Q: The target is a DUF421 domain-containing protein from Enterobacterales, with this sequence: MSETLFSNYGIDIVIRDGVFYIRYDDGSLVSKEIESEISKDEALKAQRSPGDANEIILLTQVRDGINIAKF

The starting antibody Fv, numbered sequentially along its heavy (H:) and light (L:) chains, is: VH: QVQLVESGGGVVQPGRSLRLSCAASGFSLSDSNIHWVRQAPGKGLEWVALIEYNPFYQYYADSVKGRFTISRDNSKNTVYLQVNTLRAEDTALYYCARYDRKRHSEDSAHRFYWGQGTLVTVSS VL: QSVLTQPPSVSAAPGQMVTISCSGSSSNIGSYDVSWYQHLPGTAPKLLIYDNDKRPSGIPDRFSGSKSGTSVTLGITGLQTGDEADYYCGTKDPSTRTHVFGGGTKLTVL

Modelled complex:
Amino acid sequence: MSETLFSNYGIDIVIRDGVFYIRYDDGSLVSKEIESEISKDEALKAQRSPGDANEIILLTQVRDGINIAKF
Amino acid sequence: QVQLVESGGGVVQPGRSLRLSCAASGFSLSDSNIHWVRQAPGKGLEWVALIEYNPFYQYYADSVKGRFTISRDNSKNTVYLQVNTLRAEDTALYYCARYDRKRHSEDSAHRFYWGQGTLVTVSS
Amino acid sequence: QSVLTQPPSVSAAPGQMVTISCSGSSSNIGSYDVSWYQHLPGTAPKLLIYDNDKRPSGIPDRFSGSKSGTSVTLGITGLQTGDEADYYCGTKDPSTRTHVFGGGTKLTVL
């Protein structure tokens, strides 16, 4: 079961089965919710400010290979 | 009743500026991504700009980078497109568009909105 | 020109069927979901298909979408004169984190 720990500036921080996730909108015209696994420290940082949340989102995109592995 | 209404278009000389507005009624824009999409006469749809709900994300098509600036004023429930240094090729009907991804509903038909457009004509 | 390629026009008689293709690359259509839009003269564009093949509520089932590799196809069966419009595919372009539309396809119902 997932539990929402934080919901602000268009992101959610959730925990599911002991694992932290960040949920955000992908910015597409018909947008999709993206959910990315993050560490506890990343979850704490993302909750500090919109700027910190942005930094964590960008990190997850690089780490998950969405923009790198397919080019 | 949910609406997006564009305004601020008009006829202007090349090199001039306009501020286009996209005003929402019946819902809040503060959690929305807003796109601007334009259509020149006799041409197809061209994506122009995006402002995300996260205030650090703003994106522009290459054709308008450096000349157009997207911004939002959540207190007025309005997104703006400042269109500077206008050229003849910027003549178009400018739409704003939003897909509202509410957490409690997955029915996209009721959450996808385009405005009616505002016409910008750049004429010497 | 758009990085998404559509035929400039298609036509068919009322009651017939057409398909409209949209070809891209592994970096756009091959990686991200595609939407289709109908643009009737004098109106705002309208979402027909999202997530490659899903219809929003209120779109009749004679409109369909499919995706194969780096291409998508819009199918329209039982053509009506009211279907005469421009049709666009659209998707995300990850290289710029922006959007692209296909060049559009004009459907004429003869």

A: All structures and effects discussed here are computed predictions, plausible but not verified by measurement.

Q: Does H:Y99->R, in CDR-H3, do anything to binding at all?

A: Yes, it is predicted to weaken it. The tyrosine rests against target V30 and S31, whereas the arginine variant has no reliable pose from which to read contacts. A flexible, charged side chain is probably a poor substitute for a ring beside that valine. The starting design remains the current lead.

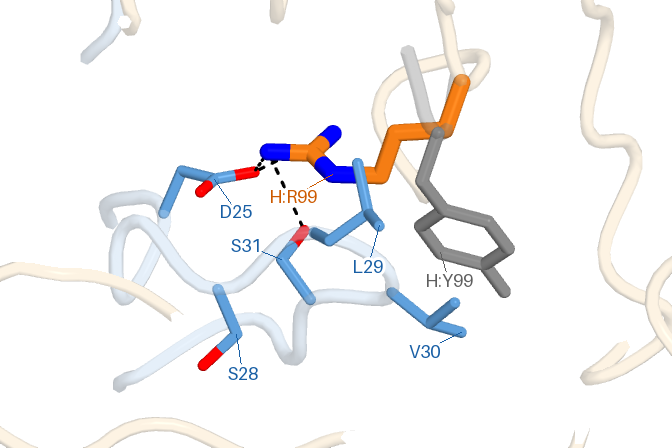
H:Y99->R near target D25, S28, L29, V30 and S31, with the old side chain in gray, the new one in orange and target residues in blue. These views use one predicted model apiece and draw its polar contacts as dashes; some don't hold up in repeat predictions, and the text doesn't count them.

Q: Does the H:A97->I variant, altered at the base of CDR-H3, gain or lose affinity?

A: Neither; predicted affinity is about the same. Alanine only grazes target L29, while the larger isoleucine packs against it, and L:R97 picks up contact with target F71. The extra packing brings no clear benefit, so the alanine stays.

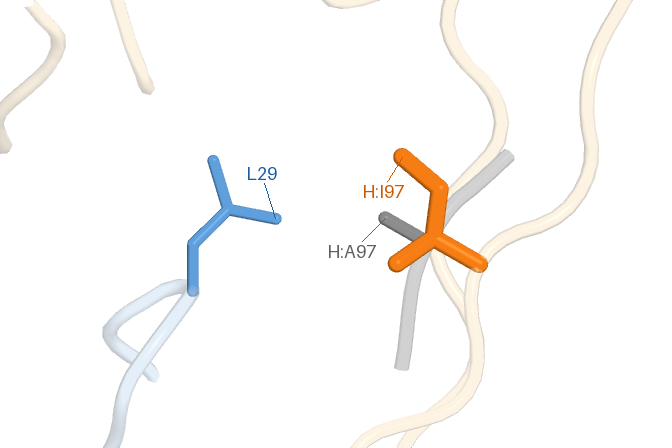
H:A97->I beside target L29.

Q: Does H:Y57->F, in CDR-H2, raise, lower or preserve binding?

A: It preserves predicted binding. Removing the hydroxyl costs a hydrogen bond to target N54, but the ring still lies against that residue, which suggests the bond is dispensable. The model also places H:E52 close to target D25, one negative charge near another. The mutation is not carried forward.

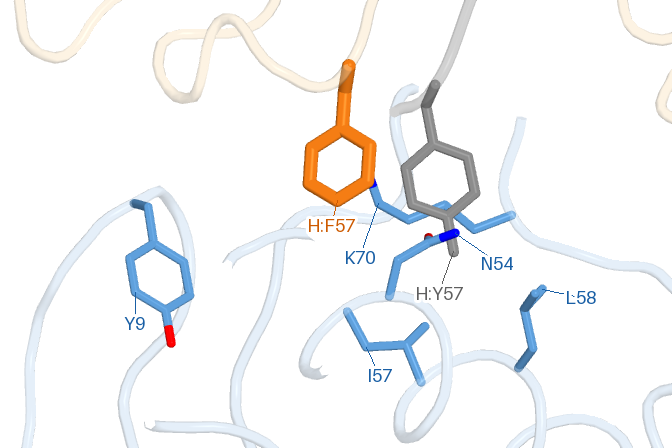
H:Y57->F with target Y9, N54, I57, L58 and K70.

Q: How would you classify H:F56->P, in the same loop: enhancing, neutral or detrimental?

A: Neutral, as modelled. Phenylalanine leans on target P50, while proline finds no lasting contact, and H:Y53 stops packing against target G10. This version of the loop appears to manage without either contact. The current lead is unchanged.

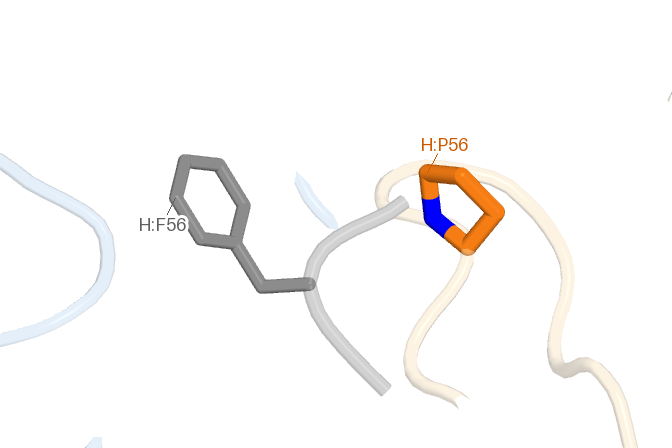
H:F56->P, with the old binder laid onto the new pose.

Q: Give me a call on H:R101->Y, in CDR-H3: keep, cut or indifferent?

A: Indifferent; computed binding is flat. Arginine forms a salt bridge with target E33, and tyrosine packs against that glutamate instead. Either the packing compensates or the charge pair contributes little. The arginine stays.

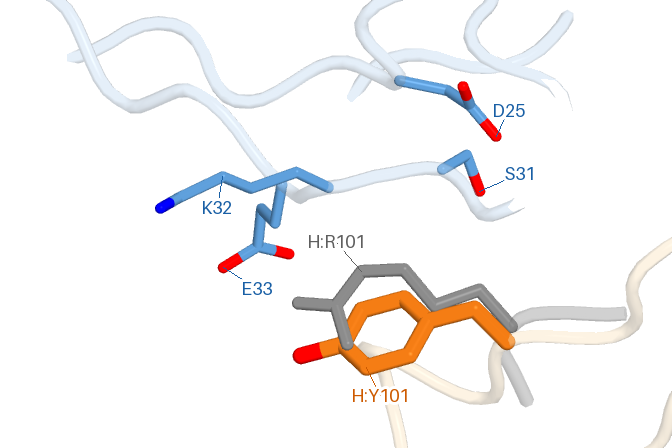
H:R101->Y with target D25, S31, K32 and E33.

Q: Does H:E52->R, in CDR-H2, do anything to binding?

A: Yes, it is predicted to strengthen it greatly. The glutamate merely brushes target G27. Arginine hydrogen-bonds to the backbone of target D25 and D26 and packs against D26. Further along the loop, H:N54 gains contact with target I11 and I57, and H:P55 with I57, though H:Y53 loses its packing on target G10.

The likely explanation is that this acidic stretch of the target suits a long, positive hydrogen-bond donor much better than another acid. This variant becomes the current lead.

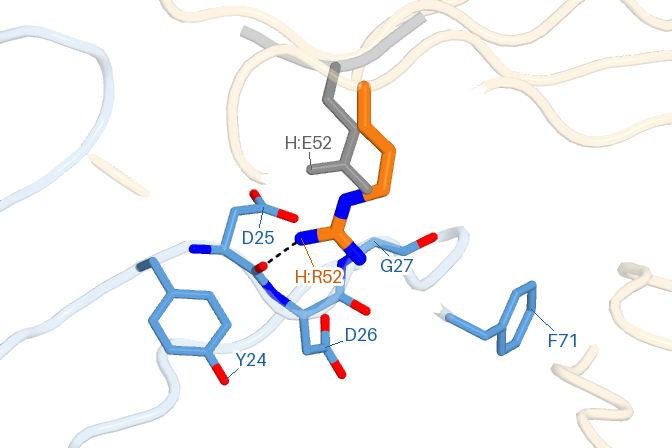
H:E52->R with target Y24, D25, D26, G27 and F71.

Q: Tell me whether H:N33->D, in CDR-H1, gains or loses affinity.

A: It loses a great deal of predicted affinity. Asparagine hydrogen-bonds to target D25, and with aspartate the complex cannot be placed with confidence. The two side chains are nearly the same size, so the probable cause is chemical: a hydrogen-bond donor gives way to a negative charge facing an acid. The asparagine is retained.

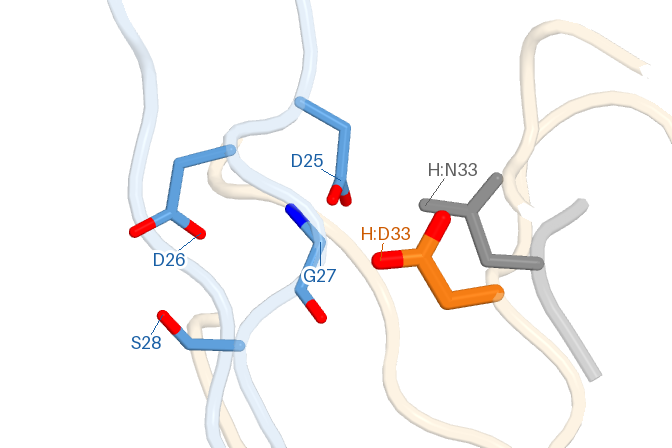
H:N33->D, laid onto the earlier design's pose, with target D25, D26, G27 and S28.

Q: Take H:Y59->F in CDR-H2, H:Y99->F in CDR-H3 and L:V100->A in CDR-L3 together. Do they raise, lower or preserve binding?

A: They lower it in the prediction, and the pose shifts. H:Y59 hydrogen-bonds to the backbone of target K70 and F71 and packs against F71, but its replacement holds no steady contact. H:F99 still meets target V30, adds L29, and trades packing on S31 for a hydrogen bond between backbones. L:A100 loses the valine's faint touch on target L29.

Elsewhere, H:R52 gains a salt bridge to target D25 but loses its bond to the D26 backbone, and H:H35 comes off target L29. Losing the hold on the target's C-terminus may matter, but no single mutation can be blamed. None is kept.

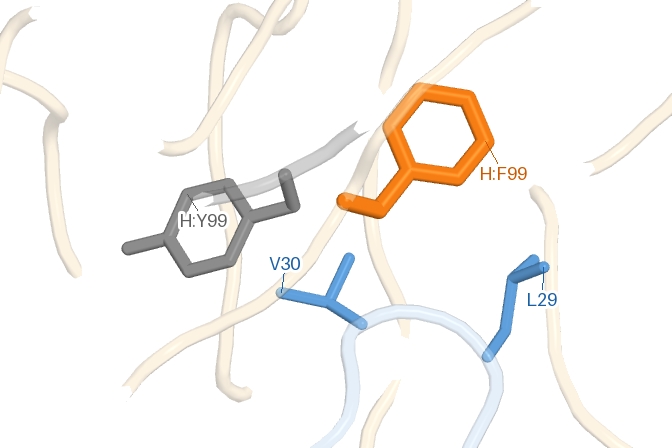
H:Y99->F beside target L29 and V30, with the old binder laid onto the new pose.

Q: Is L:H99->T, in CDR-L3, enhancing, neutral or detrimental?

A: It is expected to be neutral. Histidine hydrogen-bonds to the backbone of target G27 and touches S28, L29 and F71. The smaller threonine concentrates on target L29, packing against it and bonding to its backbone. H:Y59 also lets go of target F71, and L:Y50 of target V30. The new bond may offset some of these losses, but with no net gain the histidine stays.

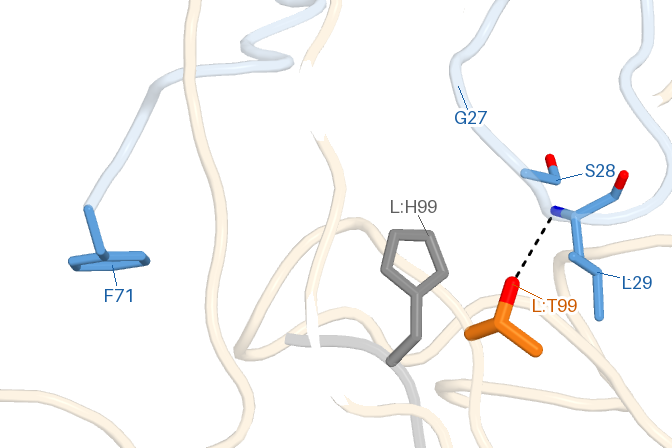
L:H99->T with target G27, S28, L29 and F71.

Q: What is your call on combining H:N54->Y in CDR-H2, L:D33->N in CDR-L1 and L:D51->I in CDR-L2?

A: Cut; predicted binding worsens sharply. In the current lead, H:N54 hydrogen-bonds to the backbone of target Y9 and nestles against I11 and I57, while both light-chain aspartates form salt bridges with target K32. The variant gives no trustworthy pose. Removing the lysine's charged partners could be costly, as could crowding a tyrosine into the asparagine's place, but the effects cannot be separated.

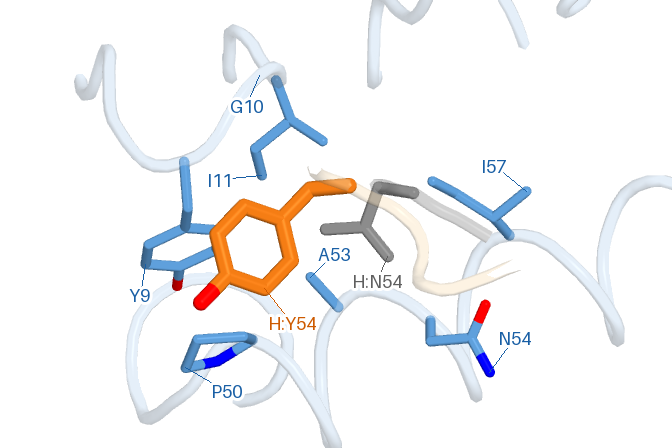
H:N54->Y with target Y9, G10, I11, P50, A53, N54 and I57.

Q: Does H:F56->T, in CDR-H2, have any effect on binding?

A: Yes, modelled binding is much weaker. In the current lead, phenylalanine lies against target P50 and N54, and its backbone hydrogen-bonds to that asparagine. Threonine keeps none of this, and the pose moves. H:N54 leaves target I11 and I57, and H:R52 loses its bond to the target D26 backbone, although it gains a salt bridge with D25 and packing on F71.

Proline also loses contact here, yet is tolerated in the starting design. The position may matter more once H:R52 is present, or threonine may disturb the loop differently. The mutation is dropped.

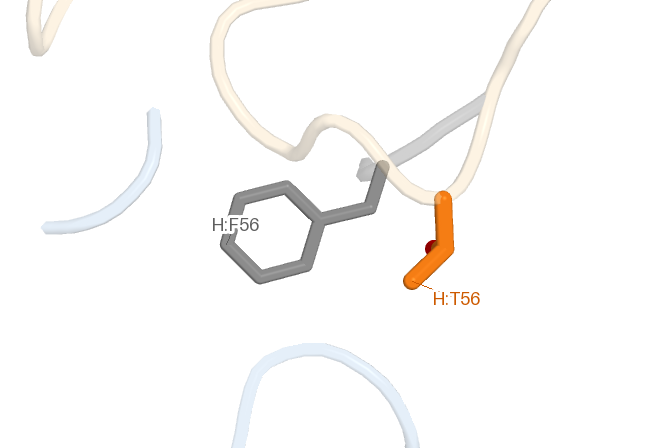
H:F56->T, with the old binder laid onto the new pose.

Q: Does the H:R52->T variant gain or lose affinity?

A: It is predicted to lose affinity. Threonine makes no stable contact from this CDR-H2 position, so the arginine's bonds to the backbone of target D25 and D26 disappear. Target F71 also loses a backbone hydrogen bond from H:Y59 and packing from L:P94. This suggests that arginine does more than remove the original negative charge: its reach and hydrogen bonding seem to count too. H:R52 stays.

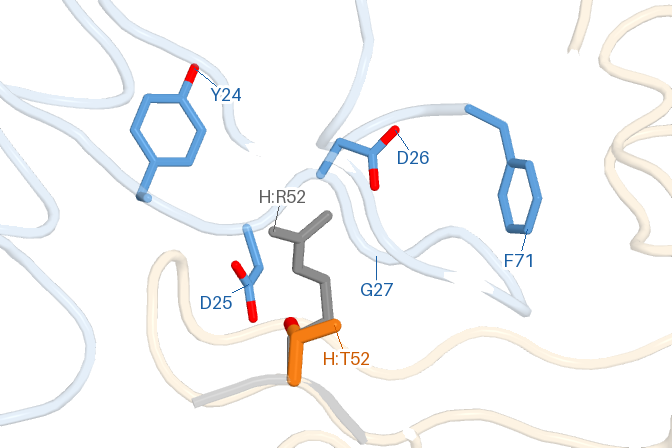
H:R52->T with target Y24, D25, D26, G27 and F71.

Q: Indicate whether H:Y57->R, in CDR-H2, raises, lowers or preserves binding.

A: It preserves it, by the prediction. The tyrosine now sits against target L58 and K70, whereas arginine only skims L58. Contacts of L:Y50 with target V30 and L:H99 with target F71 also fall away. Since phenylalanine is neutral here too, the position looks permissive. The current lead keeps its tyrosine.

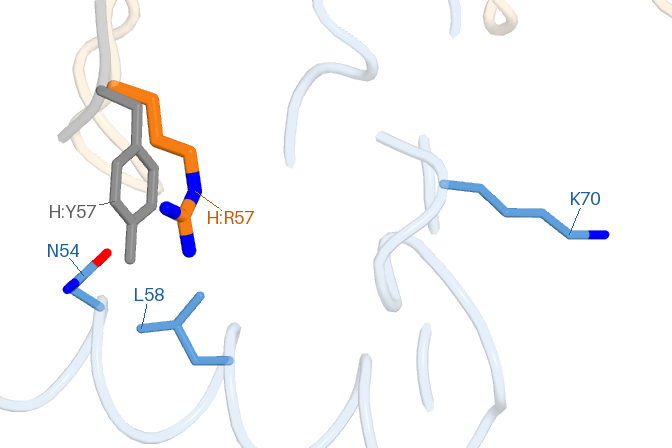
H:Y57->R with target N54, L58 and K70.

Q: How do you classify L:G90->H, at the base of CDR-L3?

A: Strongly detrimental to computed affinity. Glycine hardly reaches target L29. Histidine packs against it, but L:H99 loses its own contact with that leucine, and H:N54 parts from target I57. The rigid ring may unsettle the side chains already gathered around the leucine, so that one new contact comes at the expense of others. It is not adopted.

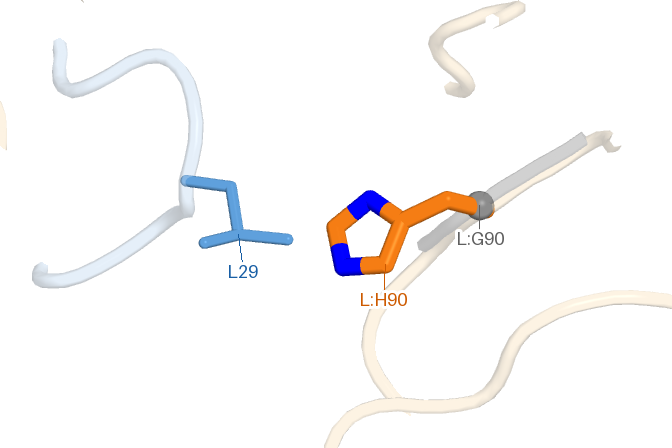
L:G90->H beside target L29, with the old binder laid onto the new pose.

Q: Give me a call on H:Y53->N and H:F56->L in CDR-H2, together with L:G90->E in CDR-L3: keep, cut or indifferent?

A: Keep; predicted binding improves. H:Y53 packs against target Y9, whereas the asparagine hydrogen-bonds to target D25 and settles against G10, with a bond between their backbones. H:L56 retains a hydrophobic contact with target P50 but gives up those with target N54. L:E90 packs against target L29, so side-chain bulk there is not always ruinous.

Meanwhile H:R52 gains a salt bridge with target D25, packing on G27 and a bond to the K70 backbone, while losing its bond to the D26 backbone. H:N54 leaves target I11 and I57. Richer polar contact around target D25 may explain the gain, but none of the mutations is isolated. All three enter the current lead.

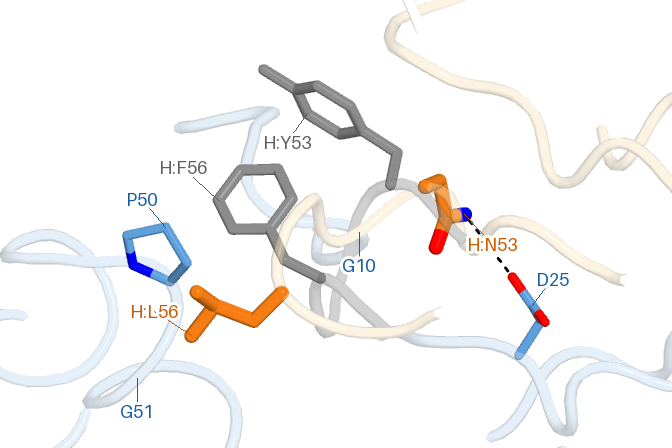
H:Y53->N and H:F56->L near target G10, D25, P50 and G51, with the old binder laid onto the new pose.

Q: Which design is best overall?

A: That variant, which carries H:E52->R, H:Y53->N, H:F56->L and L:G90->E. It is predicted to bind far better than the starting design, and its interface is modelled with confidence.

Its sequence is: VH: QVQLVESGGGVVQPGRSLRLSCAASGFSLSDSNIHWVRQAPGKGLEWVALIRNNPLYQYYADSVKGRFTISRDNSKNTVYLQVNTLRAEDTALYYCARYDRKRHSEDSAHRFYWGQGTLVTVSS VL: QSVLTQPPSVSAAPGQMVTISCSGSSSNIGSYDVSWYQHLPGTAPKLLIYDNDKRPSGIPDRFSGSKSGTSVTLGITGLQTGDEADYYCETKDPSTRTHVFGGGTKLTVL

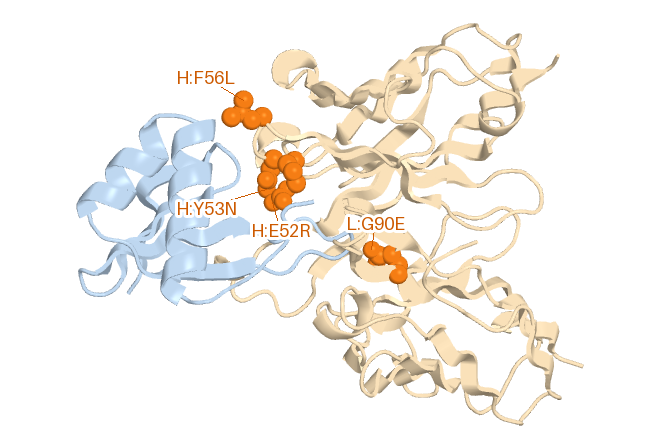
The whole final complex, with the target in pale blue, the binder in pale orange and side chains that differ from the start as orange spheres.

Q: What does this target want from a binder?

A: Most clearly, the predictions favor hydrogen-bond donors and positive charge facing target D25 and D26: arginine at H:52 and asparagine at H:33, joined in the best design by H:N53. Target L29 and V30 sit among largely aromatic and hydrophobic side chains, including H:Y99, H:F112, L:L47, L:Y50 and L:F101. The best design also keeps a hydrophobic residue at H:56 against target P50, the acids L:D33 and L:D51 beside target K32, and H:Y59 and CDR-L3 around target F71. Support for those is less direct, coming largely from contacts and combined mutations.

The predictions disfavor an acid at H:33 or H:52, threonine in place of H:R52, arginine at H:99, histidine at L:90, and threonine at H:56 alongside H:R52. Positions H:57, H:97, H:101 and L:99 tolerate the mutations tried without benefiting. Overall, the predictions favor matching the charge and backbone of the target's acidic loop over simply adding packing against its L29.